# Reading a minibinder interface on a Salicaceae S-protein homolog

The binder covered a face of β-strands on its target, an S-protein homolog from Salicaceae. Small side chains and an aromatic patch made up much of this face, and loops with charged residues bordered it.

Target sequence: MATDWIHFLLFFNFALCVLSARPIEDEAEQILPTVQIINSLPPNSPPLNVSCSSKNIKLGARSFSVGEAYEFKVKGKDIYSCAAQWQRYFESWHGFELPRDENHGAVYWLVKKDGFYRSWDKASWVLEDPWETE

Starting minibinder, 82 residues: MEQKVLRINARVIPYIRILDVKEQRGELTPKERFILTLYRLVWNFFQEVQREKDGGADPAYIEEFEGKAFILLQVILALLED

Backbone model:
Amino acid sequence: MATDWIHFLLFFNFALCVLSARPIEDEAEQILPTVQIINSLPPNSPPLNVSCSSKNIKLGARSFSVGEAYEFKVKGKDIYSCAAQWQRYFESWHGFELPRDENHGAVYWLVKKDGFYRSWDKASWVLEDPWETE
Amino acid sequence: MEQKVLRINARVIPYIRILDVKEQRGELTPKERFILTLYRLVWNFFQEVQREKDGGADPAYIEEFEGKAFILLQVILALLED
């Protein structure tokens, strides 16, 4: 009598674990948000320097030319802190943050001489930040 | 925000002292030059923020600039520890 109850509990716990625990839905995991930081400075500009990181992920620094991008996939729900430097100009901002960027699939940044433009779709752009200088 | 900036700056300073010596010897890598360039910009930025506080600037404006300094120092520290 008591043994049947124990087998019943083990069976339900196993079934719930199998149904709820595993990321069987590879599509959700394969669709990580992306961030692109695009060098849109004037033609023949010196390279743009960018580095981003989260509390758990260090993406490192890149120096890249006009038309190129610093690109990464967002893992978890972390804020990504970014810094950019070009000549004597600099800026720091959140390249990805919640709730702002939630459920958009992508964040695009155009780095232009007059500042940093954000978009989720490359169609509508918002000027978010000017450059800073010393 | 000021306390957050001060705490993270204290973690960065020992590394910056090492980079200053390497610069004097001509031994900076491109990454280390980027770090040192950013830190010097942060230093000038701190001096400007302090002048604005002394001049009675809007606390919200000060908080915004301190927030940018904090983000920048987070990036610097991540590069130093990479």

All structures and binding effects here were a prediction model's plausible estimates, not measurements.

At the start, binder helix 2 laid Phe34 against the target's Asn49 and Ala61, and Leu41 and Phe45 against its Phe90. Helix 3 set Ile71, Leu72, Val75 and Leu79 along the strands, while its Lys68 formed salt bridges with the target's Glu91 and Asp129. Each variant carried one binder mutation and was compared with the reference, the best design up to that point.

## Helices 2 and 3 across the strands and their rim

F65V, in helix 3, underperformed the starting design by a wide margin in silico. Phe65 had only grazed the target's Glu132, and valine kept no lasting contact. So small a loss hardly explained the result, although a short, β-branched residue may also have suited the helix poorly.

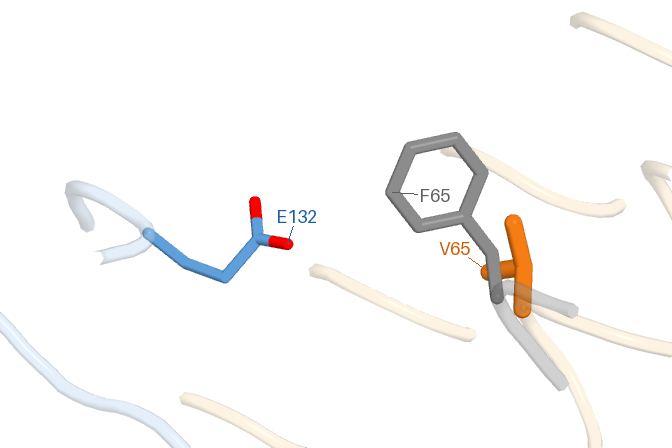
F65V beside the target's Glu132, with the old side chain in gray, the new one in orange and the target in blue. These views use one predicted model apiece and draw its polar contacts as dashes; the text follows the consensus of the predictions, so the two can differ.

F34T, in helix 2, was predicted to destabilize the complex severely. The ring had rested on the target's Asn49 and Ala61, whereas with threonine the binder could not be placed reliably. A small polar side chain probably could not replace that broad nonpolar cover.

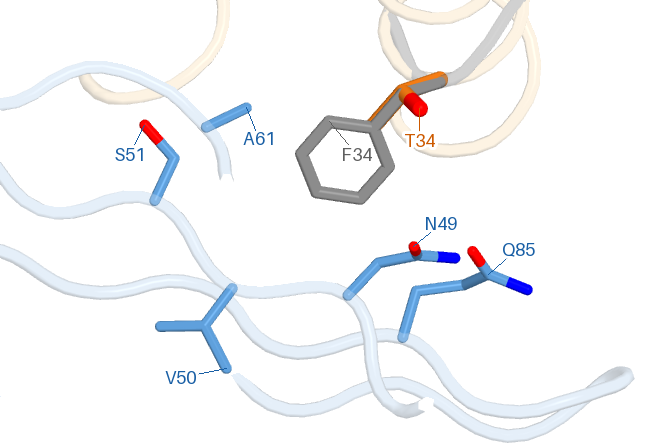
F34T laid onto the reference pose, with the target's Asn49, Ser51, Ala61 and Gln85.

The helix 3 mutation I71H fell far below the reference in silico. Ile71 had sat among the target's Ser81, Ser92, Trp93 and His94, and the variant had no dependable binding position. Histidine's flat, polar ring presumably fitted this site less well than an aliphatic group.

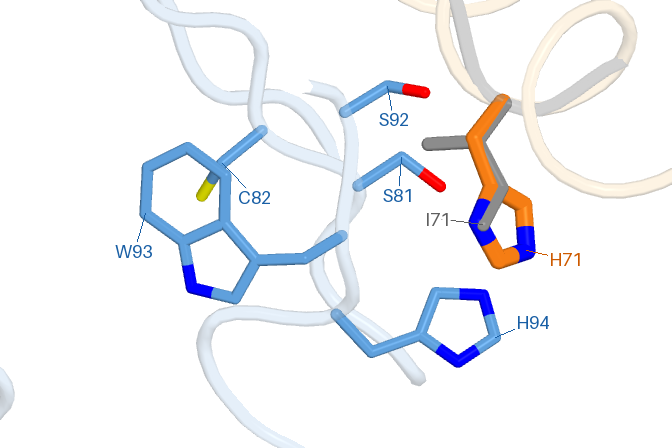
I71H laid onto the reference pose, with the target's Ser81, Ser92, Trp93 and His94.

With E81D, at the end of helix 3, the predicted complex was much less stable. Glu81 had merely brushed the target's Lys58, yet shortening it left the binder's placement uncertain. The contacts did not account for this; aspartate's weaker preference for helices was one possible cause.

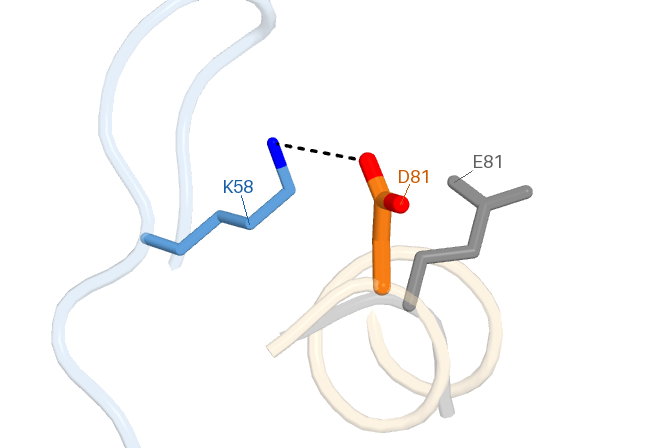
E81D near the target's Lys58.

V75I, also in helix 3, greatly underperformed in silico. Val75 had nestled against the target's Ser51, Ser81, Cys82 and Ala83, and with isoleucine no convincing arrangement emerged. Such small target residues probably brought the helix too close to accept even one extra carbon. The starting design remained the reference.

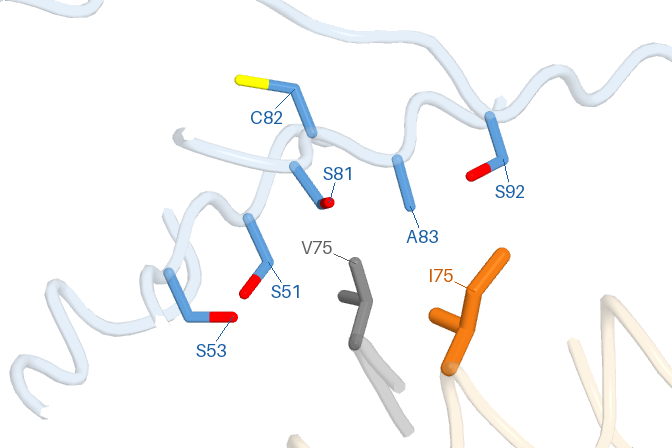
V75I facing the target's Ser51, Ser81, Cys82 and Ala83.

## The target's acidic C-terminus

F65K was predicted to stabilize the complex greatly, and this variant became the reference. Where phenylalanine had skimmed the target's Glu132, lysine formed a salt bridge. The binder's Lys68 also reached Glu132, and its Glu81 gained a backbone hydrogen bond with the target's Lys58, while Ile71 and Gln74 lost their respective contacts with the target's Trp93 and Ser81. A long polar side chain apparently suited this acidic edge better than either nonpolar one.

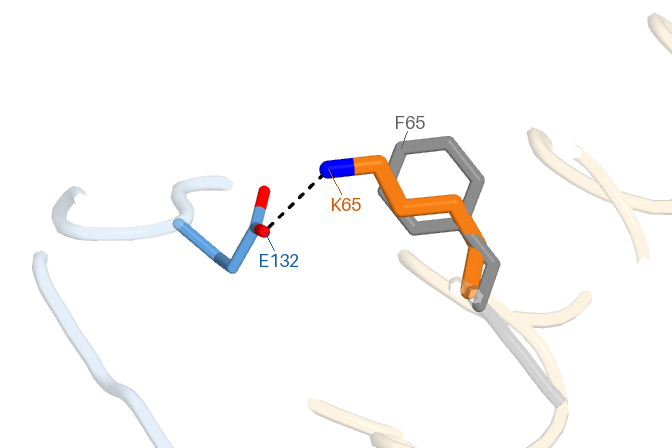
F65K beside the target's Glu132.

Added to that design, E48R in helix 2 outperformed it in silico and was carried forward. Glu48 had had no regular partner on the target. Arginine hydrogen-bonded to the backbone of the target's Thr133 and Glu134 and lay against the latter. Nearby, the binder's Leu38 and Val42 gained contact with the target's Phe90, though some packing on its Gln85 and His94 was lost. The benefit plausibly came from both arginine's reach and the removal of a negative charge near an acidic tail.

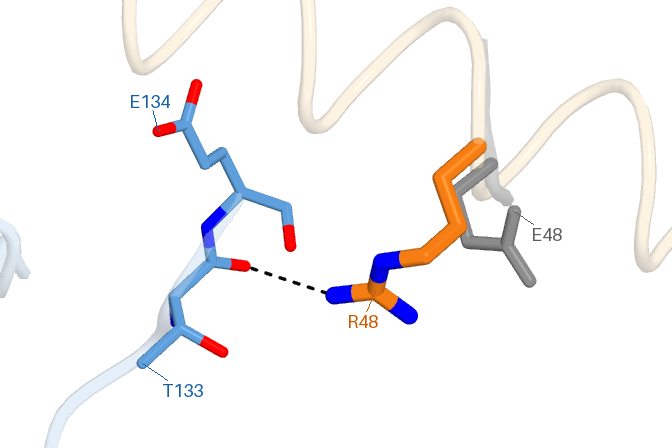
E48R with the target's Thr133 and Glu134.

## From the target's Lys58 loop to its Phe90 patch

A78Y, late in helix 3, left predicted stability about unchanged and was not kept. Alanine had touched the target's Lys58, and tyrosine extended to its Ser53 too. Meanwhile the binder's Lys68 traded bonds to the target's Ser92 and Asp129 for a salt bridge with Glu132, so gains and losses may have cancelled.

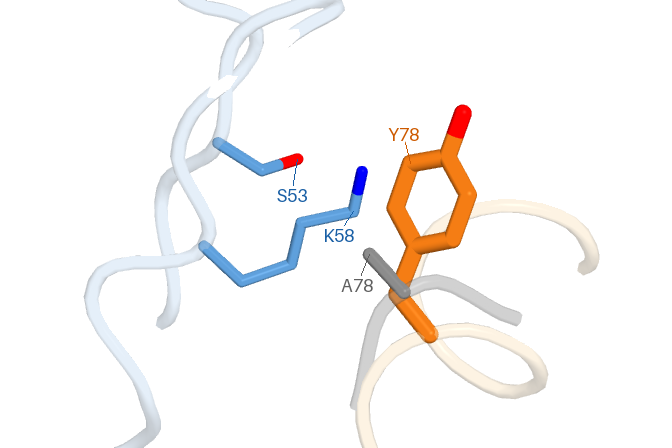
A78Y with the target's Ser53 and Lys58.

In helix 2, L38Y was predicted to destabilize the complex sharply. Leucine had leaned on the target's Phe90. Tyrosine also reached Ala83 and Glu91 there and hydrogen-bonded to the backbone of Glu91 and Ser92. However, the binder's Val75 came away from the target's Ser51 and Ser81, and its Phe34 from Gln85. The rigid ring probably wedged the surfaces apart, making its own contacts at its neighbors' expense.

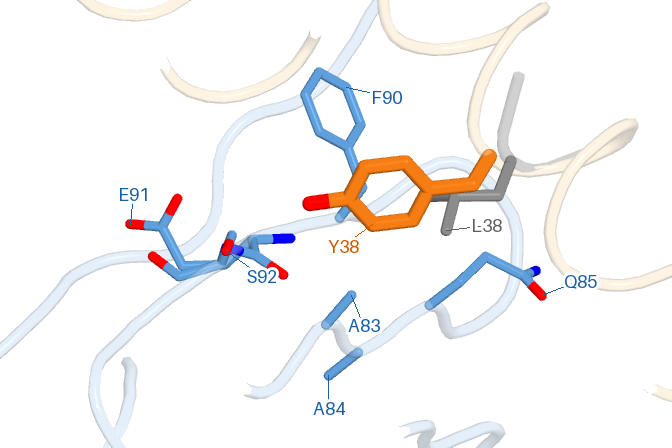
L38Y among the target's Ala83, Phe90, Glu91 and Ser92.

L72A, in the middle of helix 3, outperformed the reference in silico and joined F65K and E48R. Leucine had pressed on the target's Ala83, Phe90 and Ser92, which alanine scarcely reached. Contacts returned elsewhere, with the binder's Thr37, Ile71 and Glu81 meeting the target's Gln85, His94 and Lys58, respectively. Less bulk here may have let both helices settle better onto the strands.

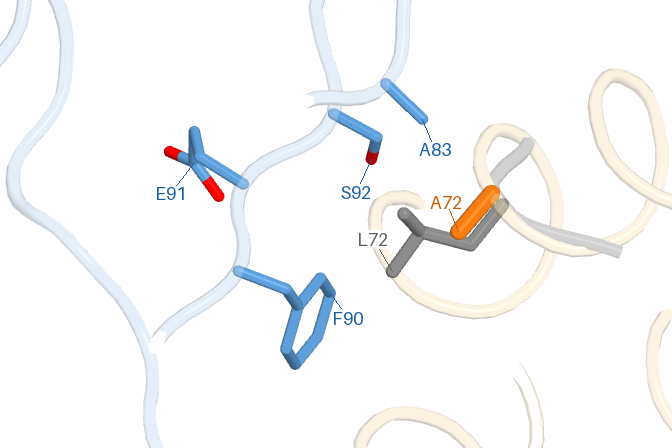
L72A opposite the target's Ala83, Phe90 and Ser92.

The helix 2 variant L41I performed on a par with this new reference in silico, so leucine stayed. Both isomers lay against the target's Arg88, Phe90 and Glu134, although the binder's Ile71 slipped off the target's His94. Nonpolar volume seemed to matter more here than branching.

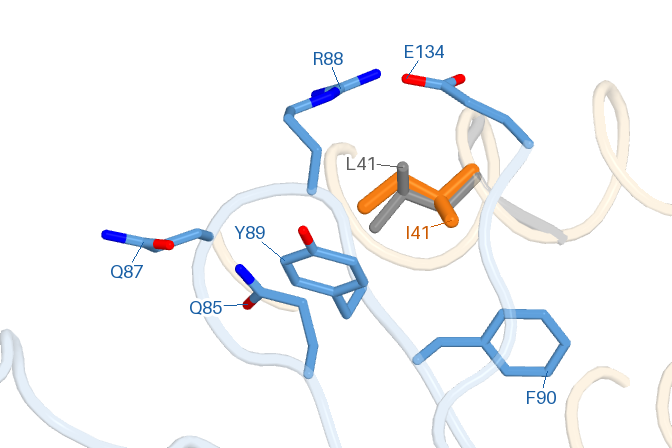
L41I with the target's Arg88, Phe90 and Glu134.

L38M was predicted neither to stabilize nor to destabilize the complex, and was set aside. Methionine exchanged leucine's contact with the target's Phe90 for contacts with its Ala83 and Gln85. A flexible chain could apparently find room where the tyrosine ring had not.

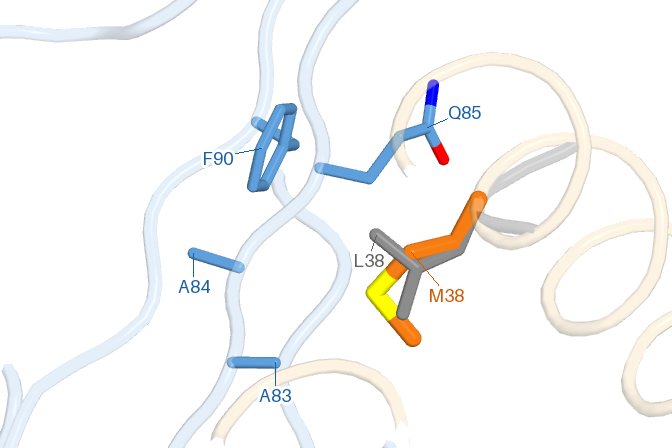
L38M near the target's Ala83, Gln85 and Phe90.

At the binder's C-terminus, D82Q made no appreciable difference in silico, and aspartate was retained. Asp82 had rested on the target's Lys58, whereas glutamine only skimmed Lys58, Leu59 and Gly60 in that loop. The binder's Glu81 also lost its backbone hydrogen bond there, suggesting that these terminal contacts contributed little.

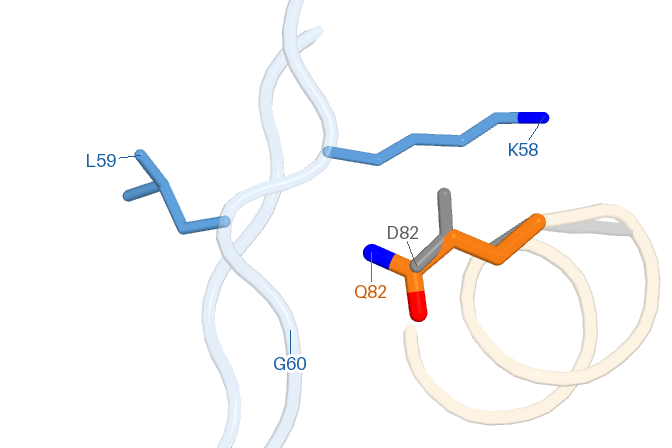
D82Q beside the target's Lys58, Leu59 and Gly60.

## Where the target's tail meets Phe90

K65Q roughly matched the reference in silico, and lysine remained. Glutamine gave up the salt bridge and only just reached the target's Glu132, but the binder's Lys68 took over that pairing. A positive charge at position 65 therefore seemed dispensable, provided the side chain was long and polar.

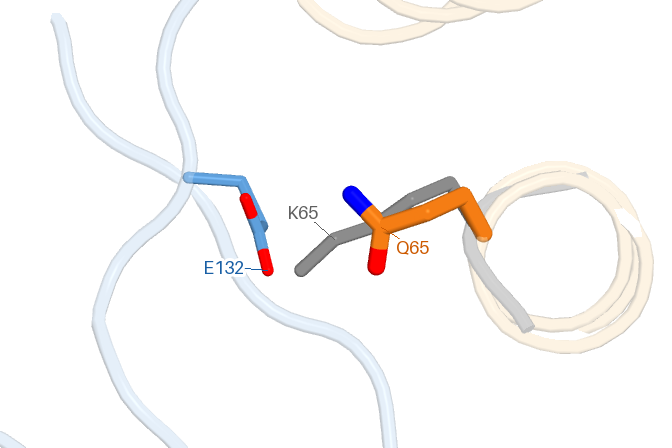
K65Q beside the target's Glu132.

For V42I, in helix 2, predicted stability held about level, and the reference stood. Either side chain contacted the target's Phe90. This position apparently had room for the extra carbon that position 75 had not tolerated.

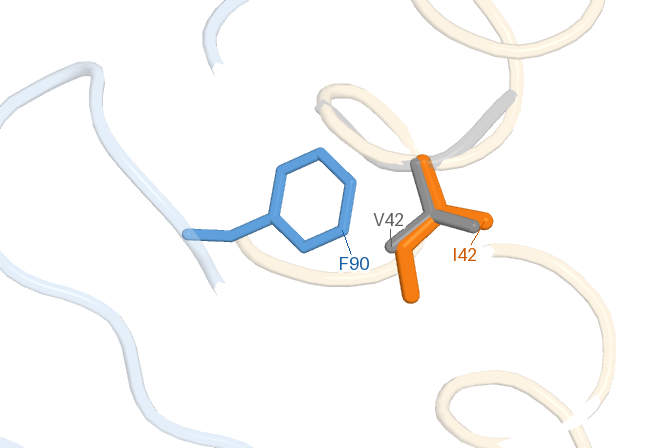
V42I against the target's Phe90.

N44S, in the same helix, neither outperformed nor underperformed in silico and was not adopted. Serine, like asparagine, touched the target's Glu134 and hydrogen-bonded to it, so either small polar group seemed sufficient.

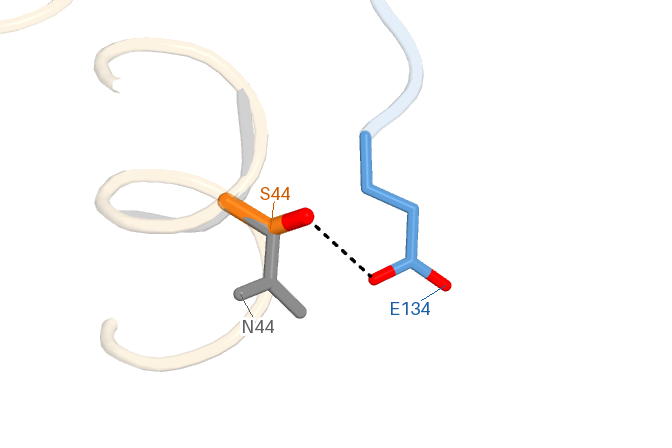
N44S with the target's Glu134.

## The whole interface

The best design combined E48R, F65K and L72A, and it far outperformed the start in silico, with a confidently predicted interface.

Final sequence: MEQKVLRINARVIPYIRILDVKEQRGELTPKERFILTLYRLVWNFFQRVQREKDGGADPAYIEEKEGKAFIALQVILALLED

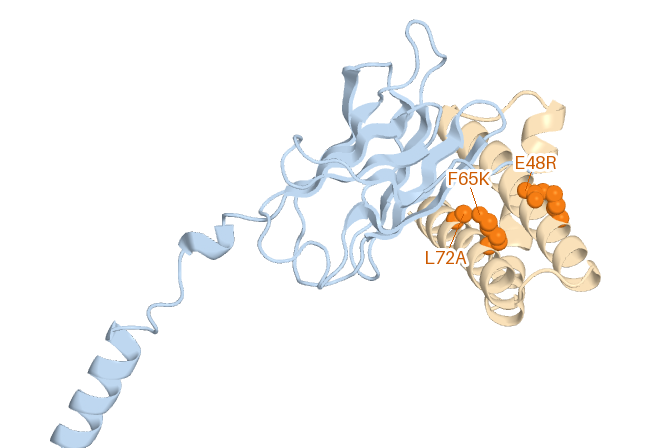
The final complex, with the target in pale blue, the binder in pale orange and the side chains changed by E48R, F65K and L72A as orange spheres.

Over the target's strands, the predictions favored closely fitted nonpolar side chains on the binder: a ring at 34, isoleucine at 71, valine at 75 and a small alanine at 72. The binder's Leu38, Leu41, Val42 and Phe45 surrounded the target's Phe90, and the first three accepted similar nonpolar replacements.

Along the target's acidic edge, the predictions favored polar partners: arginine at binder position 48 for the tail's backbone, lysine or glutamine at 65, and a small hydrogen-bonding residue at 44. The binder's Lys68, never itself varied, paired with the target's Glu91 and Asp129.

They disfavored added bulk at the center of the binder's face (Tyr38 or Ile75), polar replacements in its packed sites (Thr34 or His71), phenylalanine and especially valine at 65, and aspartate at 81. Overall, the modelled complex benefited from side chains that let both helices sit well, and extra contacts from a single residue did not ensure that.